# Substitutions in a nanobody against an SH3b domain-containing protein

A phenylalanine on a helix of the target, an SH3b domain-containing protein, presents its aromatic ring to the binder, a nanobody. All structures and outcomes here are computational predictions, not measurements.

Target: MKQKIALFCLTSIMMFSMIFSQPIVAKAYVFKWSNIKEIEITANQLNIRTGPGTSYTVIGTLSQGTVVSVVGTLGGWYVIHTERDMIGVISSTYTRVKSYYNTTSQTPTVPKTPTPTPSTPSPTTPTDKYSYAITSDEQQMIDLINSERSKNGLSSLKPDMSLMKVARIKAEDLSINQYFAHESPKYGSPFNMMKTFGITYRSAGENIAGNSTVSAAHTALMNSPGHRANILKTNFNTIGIGIYKDSRYGKVFAQMFIEK

Starting nanobody: QVQLQESGGGLVQPGGSLRLSCAASGLIFSSHDASWYRQAPGKERELVATTYSDTPKTQYADSVKGRFTISRDNAKNTVSLQMNSLKPEDTAVYYCNLLKSTSSQATSYWGQGTQVTVSS

The two are predicted to dock like this:
Amino acid sequence: MKQKIALFCLTSIMMFSMIFSQPIVAKAYVFKWSNIKEIEITANQLNIRTGPGTSYTVIGTLSQGTVVSVVGTLGGWYVIHTERDMIGVISSTYTRVKSYYNTTSQTPTVPKTPTPTPSTPSPTTPTDKYSYAITSDEQQMIDLINSERSKNGLSSLKPDMSLMKVARIKAEDLSINQYFAHESPKYGSPFNMMKTFGITYRSAGENIAGNSTVSAAHTALMNSPGHRANILKTNFNTIGIGIYKDSRYGKVFAQMFIEK
Amino acid sequence: QVQLQESGGGLVQPGGSLRLSCAASGLIFSSHDASWYRQAPGKERELVATTYSDTPKTQYADSVKGRFTISRDNAKNTVSLQMNSLKPEDTAVYYCNLLKSTSSQATSYWGQGTQVTVSS
């Protein structure tokens, strides 16, 4: 019988407990500080727990639309600080990022013309500023990926300009809005973002990275089992790459993969 | 190669029941969140139910709460949707979706779909 574990308040050493049970495998997560400042609950009701998993005691609930402060992450879970001065853990799946730290002085700003006040503005197409030819950095990353795929007996991924535009928008969004996550405060998940911009697929993936050069980013991604798995996924046949300058990392990278 | 195969769709009278199943291969099923979506003619695809890899919590669309039950079997690599008290408005193509998301890596897979028709 297998068991799992266990853990911890933010001020304590994380303890991993083993209890003998059938095939439930406890996962131990390492706490990470987060640039996310606030999140909004999107589920009707979301449990607050003492730790990152279903074996942890429920200590409260949050209603849809509630805004809470994020302290950090434990894998796919947020460590939050509530308005009642309580620390708890919630699943990140039912949340939308509302704000980030460092959102004010880092953004290059162009004065915005007042937008008409429509009831429902909808994005009909990506802007022309994302329609440029594939850059040397983007091509270098595509070539490195396709070299790895060739070494592994896989077919090359074909760049698709519609997917390139989406990846370029994501990379700029990561940098301008000072976040590092798949969930965009503006566009939602990468899959919602693909839907909004008219990308269809049987399967899709996204990798994000921060690094000073394309070559260094590629090496880091290939040394990460999850990122490597996306790069070498047999199902994928199409790629989009976005790269944007970033004060935190030098550059941020968005790799988008689809199976058409 | 990852493959998802839905089954269990069909024609049923209002008030009837169906059980959908989605069999997955080519991946580590237990590390994925699993969902059922549906798409009626002329409508956008909408979420019906979700079961999470990291928690036994489930989520349901308001329109199906109390009637539909999602479940997963990690040993058989399947996610199922028990649909009870079916209504004509439940008529749609039902799609299985698997999602894996970490802080910097995300992957999503769709099945081919299975038709559910509820008519008298």

Numbering is sequential along each chain and follows no antibody scheme. Each step is made on, and compared with, the template, meaning the best design so far. Substitutions always refer to the nanobody.

## Step 1

Problem: What does A106F/T107R, in CDR3, do to predicted affinity?

Solution: It lowers it sharply. In the template, Ala106 nestles against target His182 and Phe191 while its backbone pairs with target Glu206, and Thr107 hydrogen-bonds to target Asn230. The variant has no reliable pose. Crowding is plausible, though neither substitution can be blamed individually.

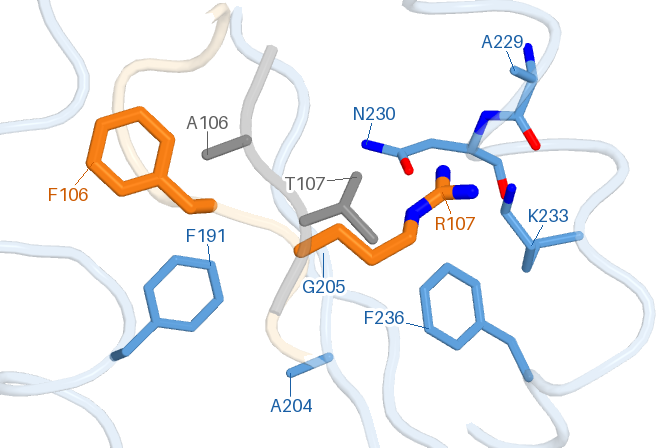
A106F/T107R on the earlier pose near target Phe191 and Asn230, with old side chains gray, new ones orange and target residues blue. These views use one predicted model apiece and draw its polar contacts as dashes; the discussion ignores those that don't recur across predictions.

## Step 2

Problem: Does Y52K/S104A show enhanced predicted affinity?

Solution: No, comparable, so the template stays. CDR2 position 52 has no lasting contact with either side chain. In CDR3, Ser104 bonds to target His182, Ile208 and His227, whereas alanine keeps only a backbone bond to His227. The pose shifts, and binder Glu44 loses its salt bridge to target Lys195. The contacts do not explain why these losses cost so little.

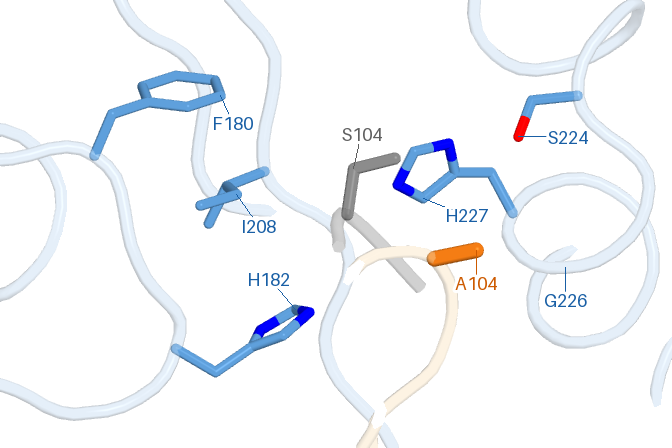
S104A near target His182, Ile208 and His227.

## Step 3

Problem: Is A106H/T107V expected to make a weaker binder?

Solution: Yes, much weaker, and no dependable pose emerges. Histidine adds a ring where alanine fits against target His182 and Phe191, while valine lacks threonine's hydroxyl for bonding to target Asn230. Either could be responsible.

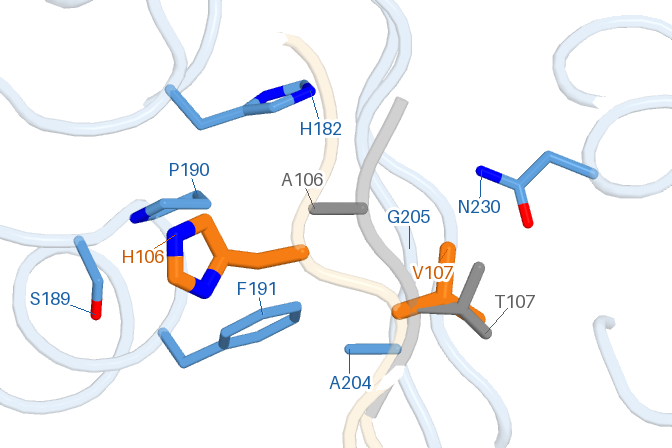
A106H/T107V on the earlier pose near target His182, Phe191 and Asn230.

## Step 4

Problem: How does Q105N, in CDR3, affect predicted affinity?

Solution: It lowers it. Gln105 lies against target Gly226, His227 and Asn230, with its backbone bonded to target His182. Asparagine keeps the amide but is one carbon shorter, so reach may matter. The variant's pose is too uncertain to confirm this.

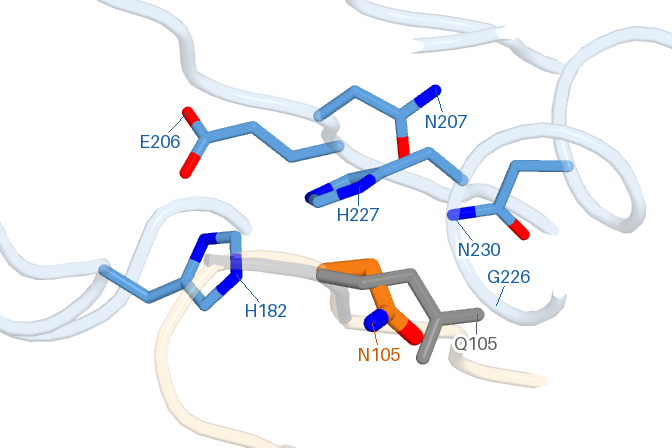
Q105N near target Gly226, His227 and Asn230.

## Step 5

Problem: Is T102F, in CDR3, predicted to bind better?

Solution: No, worse. Thr102 only grazes target His182, and the variant cannot be placed with confidence. So slight a contact offers little explanation, although a bulky ring might disturb the loop's shape.

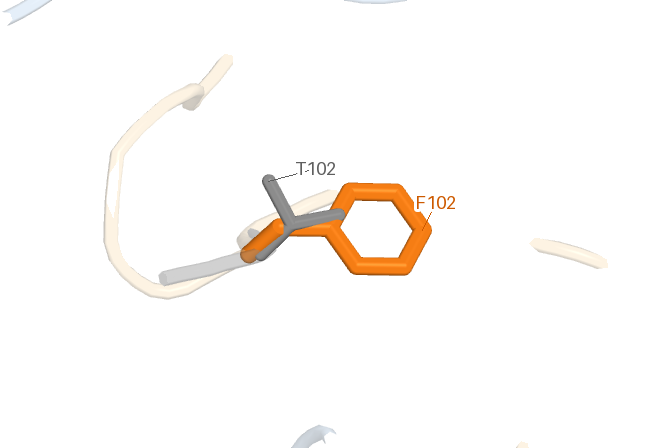
T102F on the earlier pose, with no target residue close enough to draw.

## Step 6

Problem: Does Y109W, in CDR3, weaken predicted binding?

Solution: Yes, greatly. Tyr109 rests on target Ser203 and hydrogen-bonds to target Lys233. Tryptophan is larger and has no hydroxyl, so it probably cannot fill both roles. The model finds no convincing pose.

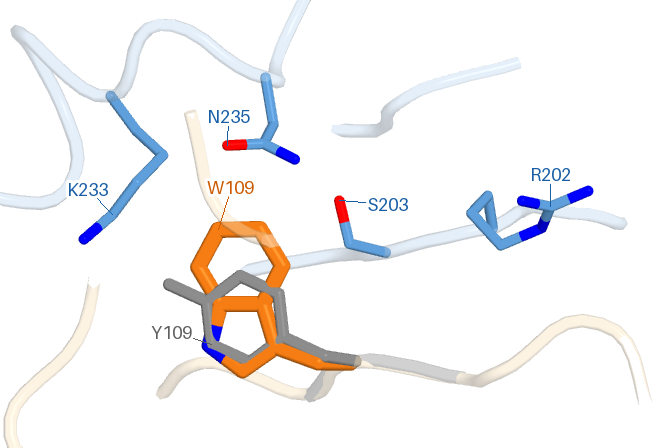
Y109W on the earlier pose near target Ser203 and Lys233.

## Step 7

Problem: What happens to predicted affinity with D54G, in CDR2?

Solution: It rises, and this variant becomes the template. Asp54 has no persistent contact, and glycine merely brushes target Val71, but the pose shifts. Binder Ser30 now hydrogen-bonds to target Asp85, binder Pro56 meets target Trp33, and binder Lys57 bonds to target Asn35. Removing a charge or freeing the backbone may let CDR2 settle against this surface.

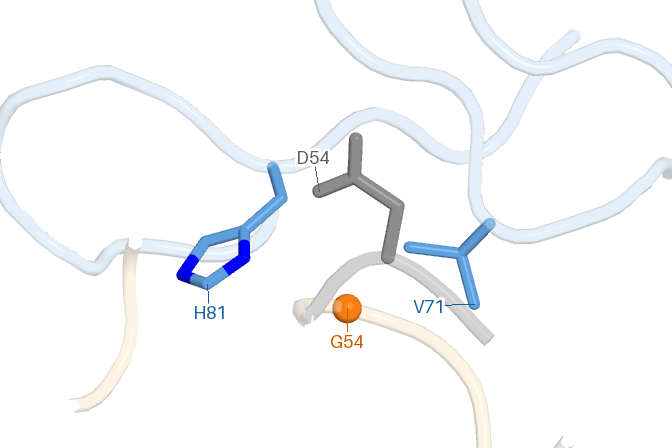
D54G near target Val71 and His81, with the old binder laid onto the new pose.

## Step 8

Problem: With Gly54 in place, does Q105N enhance predicted affinity?

Solution: No, it diminishes it. Like glutamine, asparagine bonds through its backbone to target His182 and touches target Gly226, and it adds contact with target His227. Elsewhere, binder Ser30 loses its bond to target Asp85. The local contacts do not explain the decline, but it agrees with step 4.

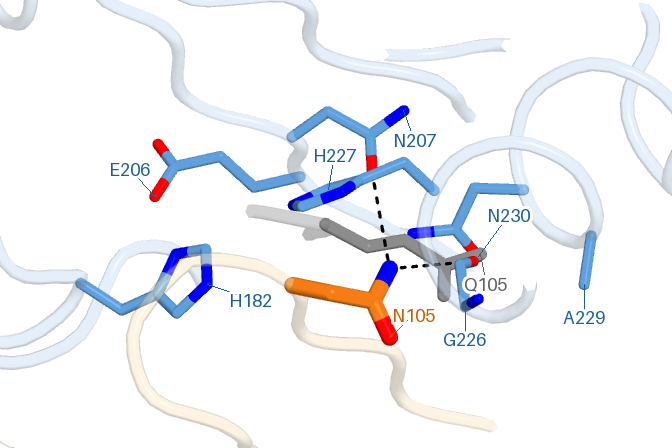
Q105N near target His182, Gly226 and His227.

## Step 9

Problem: Would G54N/S108N be a weaker binder in the model?

Solution: Yes, far weaker, with no trustworthy pose. In CDR3, Ser108 sits against target Phe191 and pairs backbones with target Ala204. Asparagine could crowd that spot or undo the freedom glycine gives CDR2, and this step cannot separate the two effects.

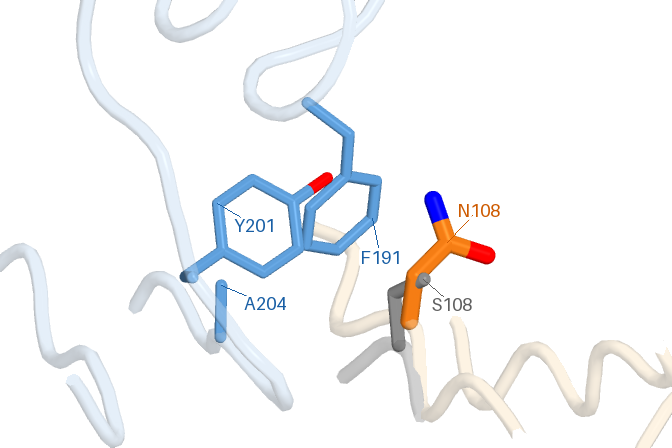
S108N on the earlier pose near target Phe191 and Ala204.

## Step 10

Problem: What does Q105H/A106H do to computed affinity?

Solution: It lowers it steeply, leaving the pose unresolved. Gln105 and Ala106 both bond to target His182 through their backbones, so this stretch runs close to the surface. Adjacent rings may not fit there, though neither is tested alone.

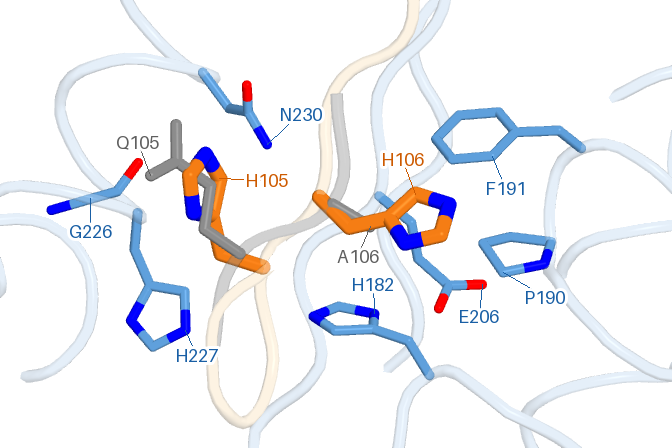
Q105H/A106H on the earlier pose near target His182, Phe191 and Gly226.

## Step 11

Problem: Does G54R/S104I improve predicted binding?

Solution: No, it is much worse, and no firm pose is found. Gly54 skims target Val71, and Ser104 now bonds to target His227 through its backbone. Alanine at 104 is tolerated in step 2, so bulk seems a likelier problem than the missing hydroxyl. Arginine at 54 could equally be responsible.

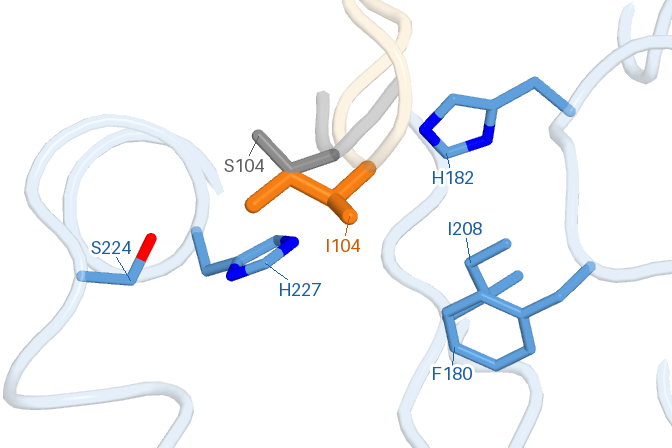
S104I on the earlier pose near target His182, Ile208 and His227.

## Step 12

Problem: Is P56R/T102R predicted to bind more weakly?

Solution: Yes, by a wide margin. Arg56 keeps proline's contact with target Trp33. Where Thr102 only skirts target Glu38 and His182, Arg102 hydrogen-bonds to target Ser69 and lies against target Glu83. However, binder Ala106 loses its backbone bond to target Asn230. The new contacts may come at the expense of CDR3's seating, though losing proline's rigidity could also contribute.

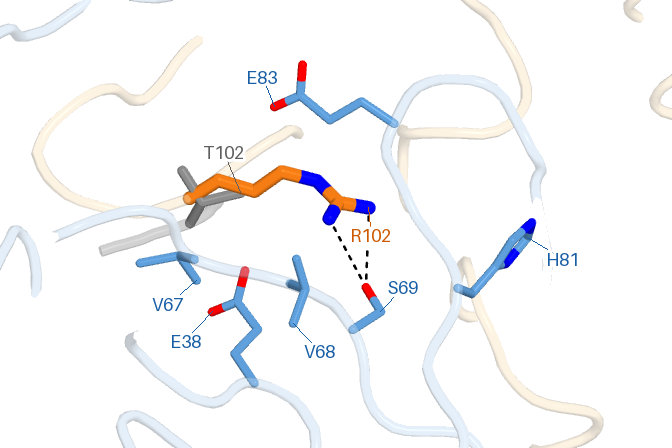
T102R near target Glu38, Ser69 and Glu83.

## Step 13

Problem: How does predicted affinity respond to Q105L?

Solution: It falls heavily, and the variant has no credible pose. Gln105 lies on target Gly226 in largely polar surroundings, where leucine offers a branched hydrocarbon. Together with the asparagine results, this suggests that both length and polarity matter.

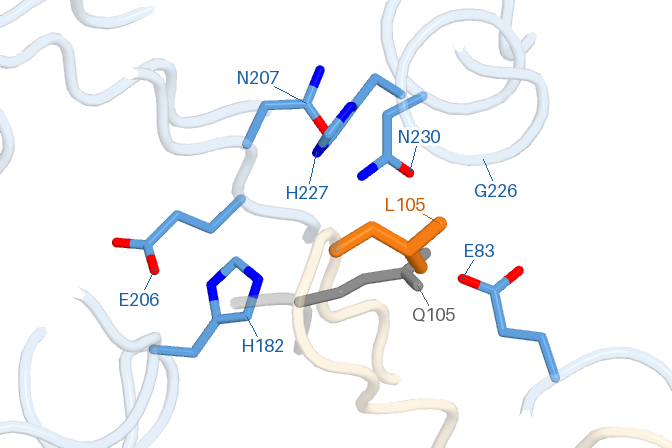
Q105L near target His182, Gly226 and Asn230.

## Step 14

Problem: Does S103A, in CDR3, show enhanced modelled affinity?

Solution: No, diminished. The backbone of Ser103 bonds to target Glu38, whereas alanine only glances off target Phe180, Ala181, His182 and Ile208. The pose shifts, separating binder Ser30, Tyr52 and Pro56 from target Asp85, Tyr101 and Trp33, respectively. The hydroxyl may help hold CDR3 in a shape that lets the other loops land.

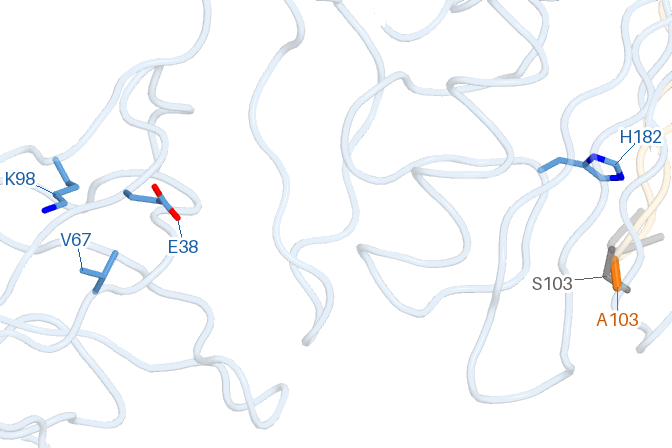
S103A near target Glu38 and His182.

## Step 15

Problem: Does A106K make the nanobody a weaker predicted binder?

Solution: Yes, far weaker, without a well-defined pose. This time position 106 changes alone. The space beside target His182 and Phe191 appears to suit a methyl group, and a long, charged chain probably disrupts the backbone bonds to target Glu206 and Asn230. Limited room would also fit the phenylalanine and histidine variants.

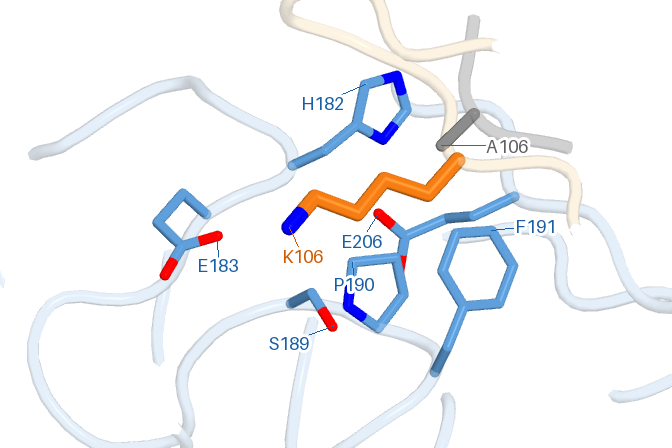
A106K on the earlier pose near target His182, Phe191 and Glu206.

## Step 16

Problem: What does S53R/L99E do to predicted affinity?

Solution: It raises it, and the pair joins Gly54 in the template. In CDR2, Arg53 lies against target His81, replacing serine's backbone bond to target Tyr101. In CDR3, Glu99 touches target Phe191 as leucine does.

Binder Asp33 gains a salt bridge to target Lys37, binder Tyr52 meets the same lysine, and the backbone of binder Thr102 bonds to target His182. Binder Thr107 loses its bond to target Asn230. The benefit may lie in this wider engagement, but neither substitution can take sole credit.

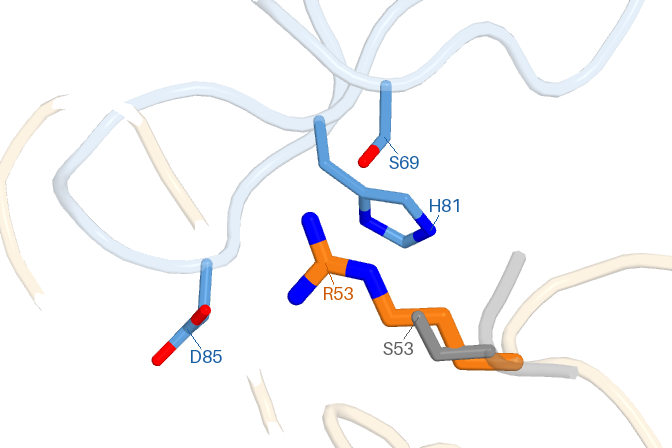
S53R near target Ser69, His81 and Asp85.

## Step 17

Problem: Is P56S, in CDR2, expected to enhance affinity?

Solution: No, it reduces it. Pro56 rests on target Trp33, while serine finds no stable partner. The pose shifts and binder Ser108 reaches target Tyr201, but binder Asp33 and Tyr52 lose target Lys37, and Tyr52 also leaves target Tyr101. Proline's ring probably both fits the tryptophan and braces the loop.

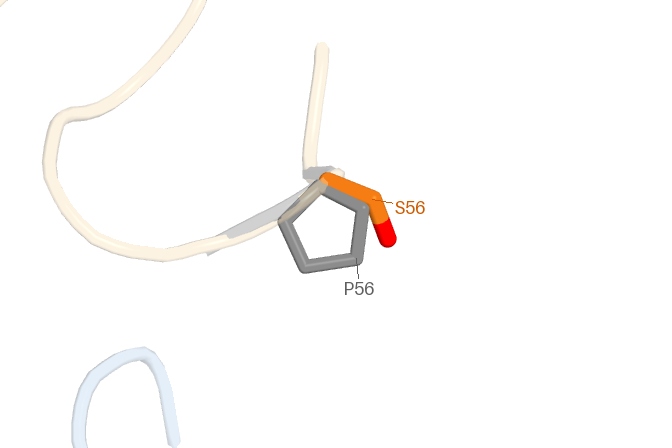
P56S with the old binder laid onto the new pose and no target residue close enough to draw.

## What the predictions favor

The best design is the template from step 16, carrying S53R/D54G/L99E. It is predicted to bind far better than the starting nanobody, with moderate confidence in the interface.

Final nanobody: QVQLQESGGGLVQPGGSLRLSCAASGLIFSSHDASWYRQAPGKERELVATTYRGTPKTQYADSVKGRFTISRDNAKNTVSLQMNSLKPEDTAVYYCNLEKSTSSQATSYWGQGTQVTVSS

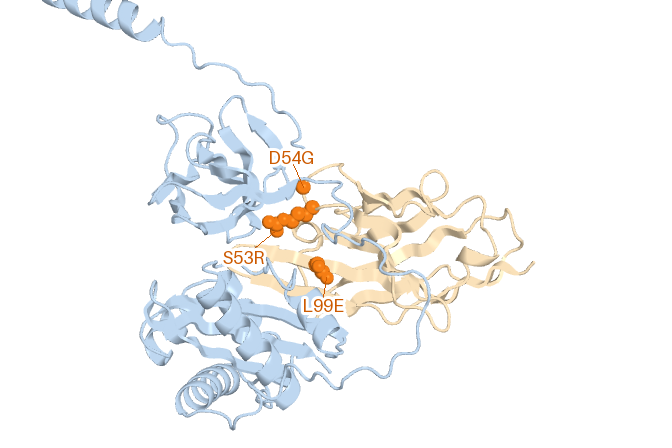
The final complex, with the target pale blue, the nanobody pale orange and side chains that differ from the start as orange spheres.

The predictions favor a closely seated CDR3 and adjoining framework, with binder Ala106, Ser108 and Trp110 pairing backbones with target Glu206, Ala204 and Arg202. Beside target Phe191, they favor alanine at 106 and, less certainly, serine at 108. Binder position 105 does best with glutamine's long, polar chain at target Gly226, and 109 with tyrosine reaching target Lys233. Small polar residues suit binder positions 102 to 104, where both serines end up bonding to target Glu83.

On the neighboring surface, the model favors glycine at binder position 54, proline at 56 against target Trp33, and Arg53 against target His81 in combination with Glu99. Binder Asp33 and Lys100 complement target Lys37 and Asp85, although neither is varied here.

The predictions argue against adding bulk along CDR3, especially at 106, against shortening Gln105 or making it nonpolar, and against giving up Ser103 or Pro56.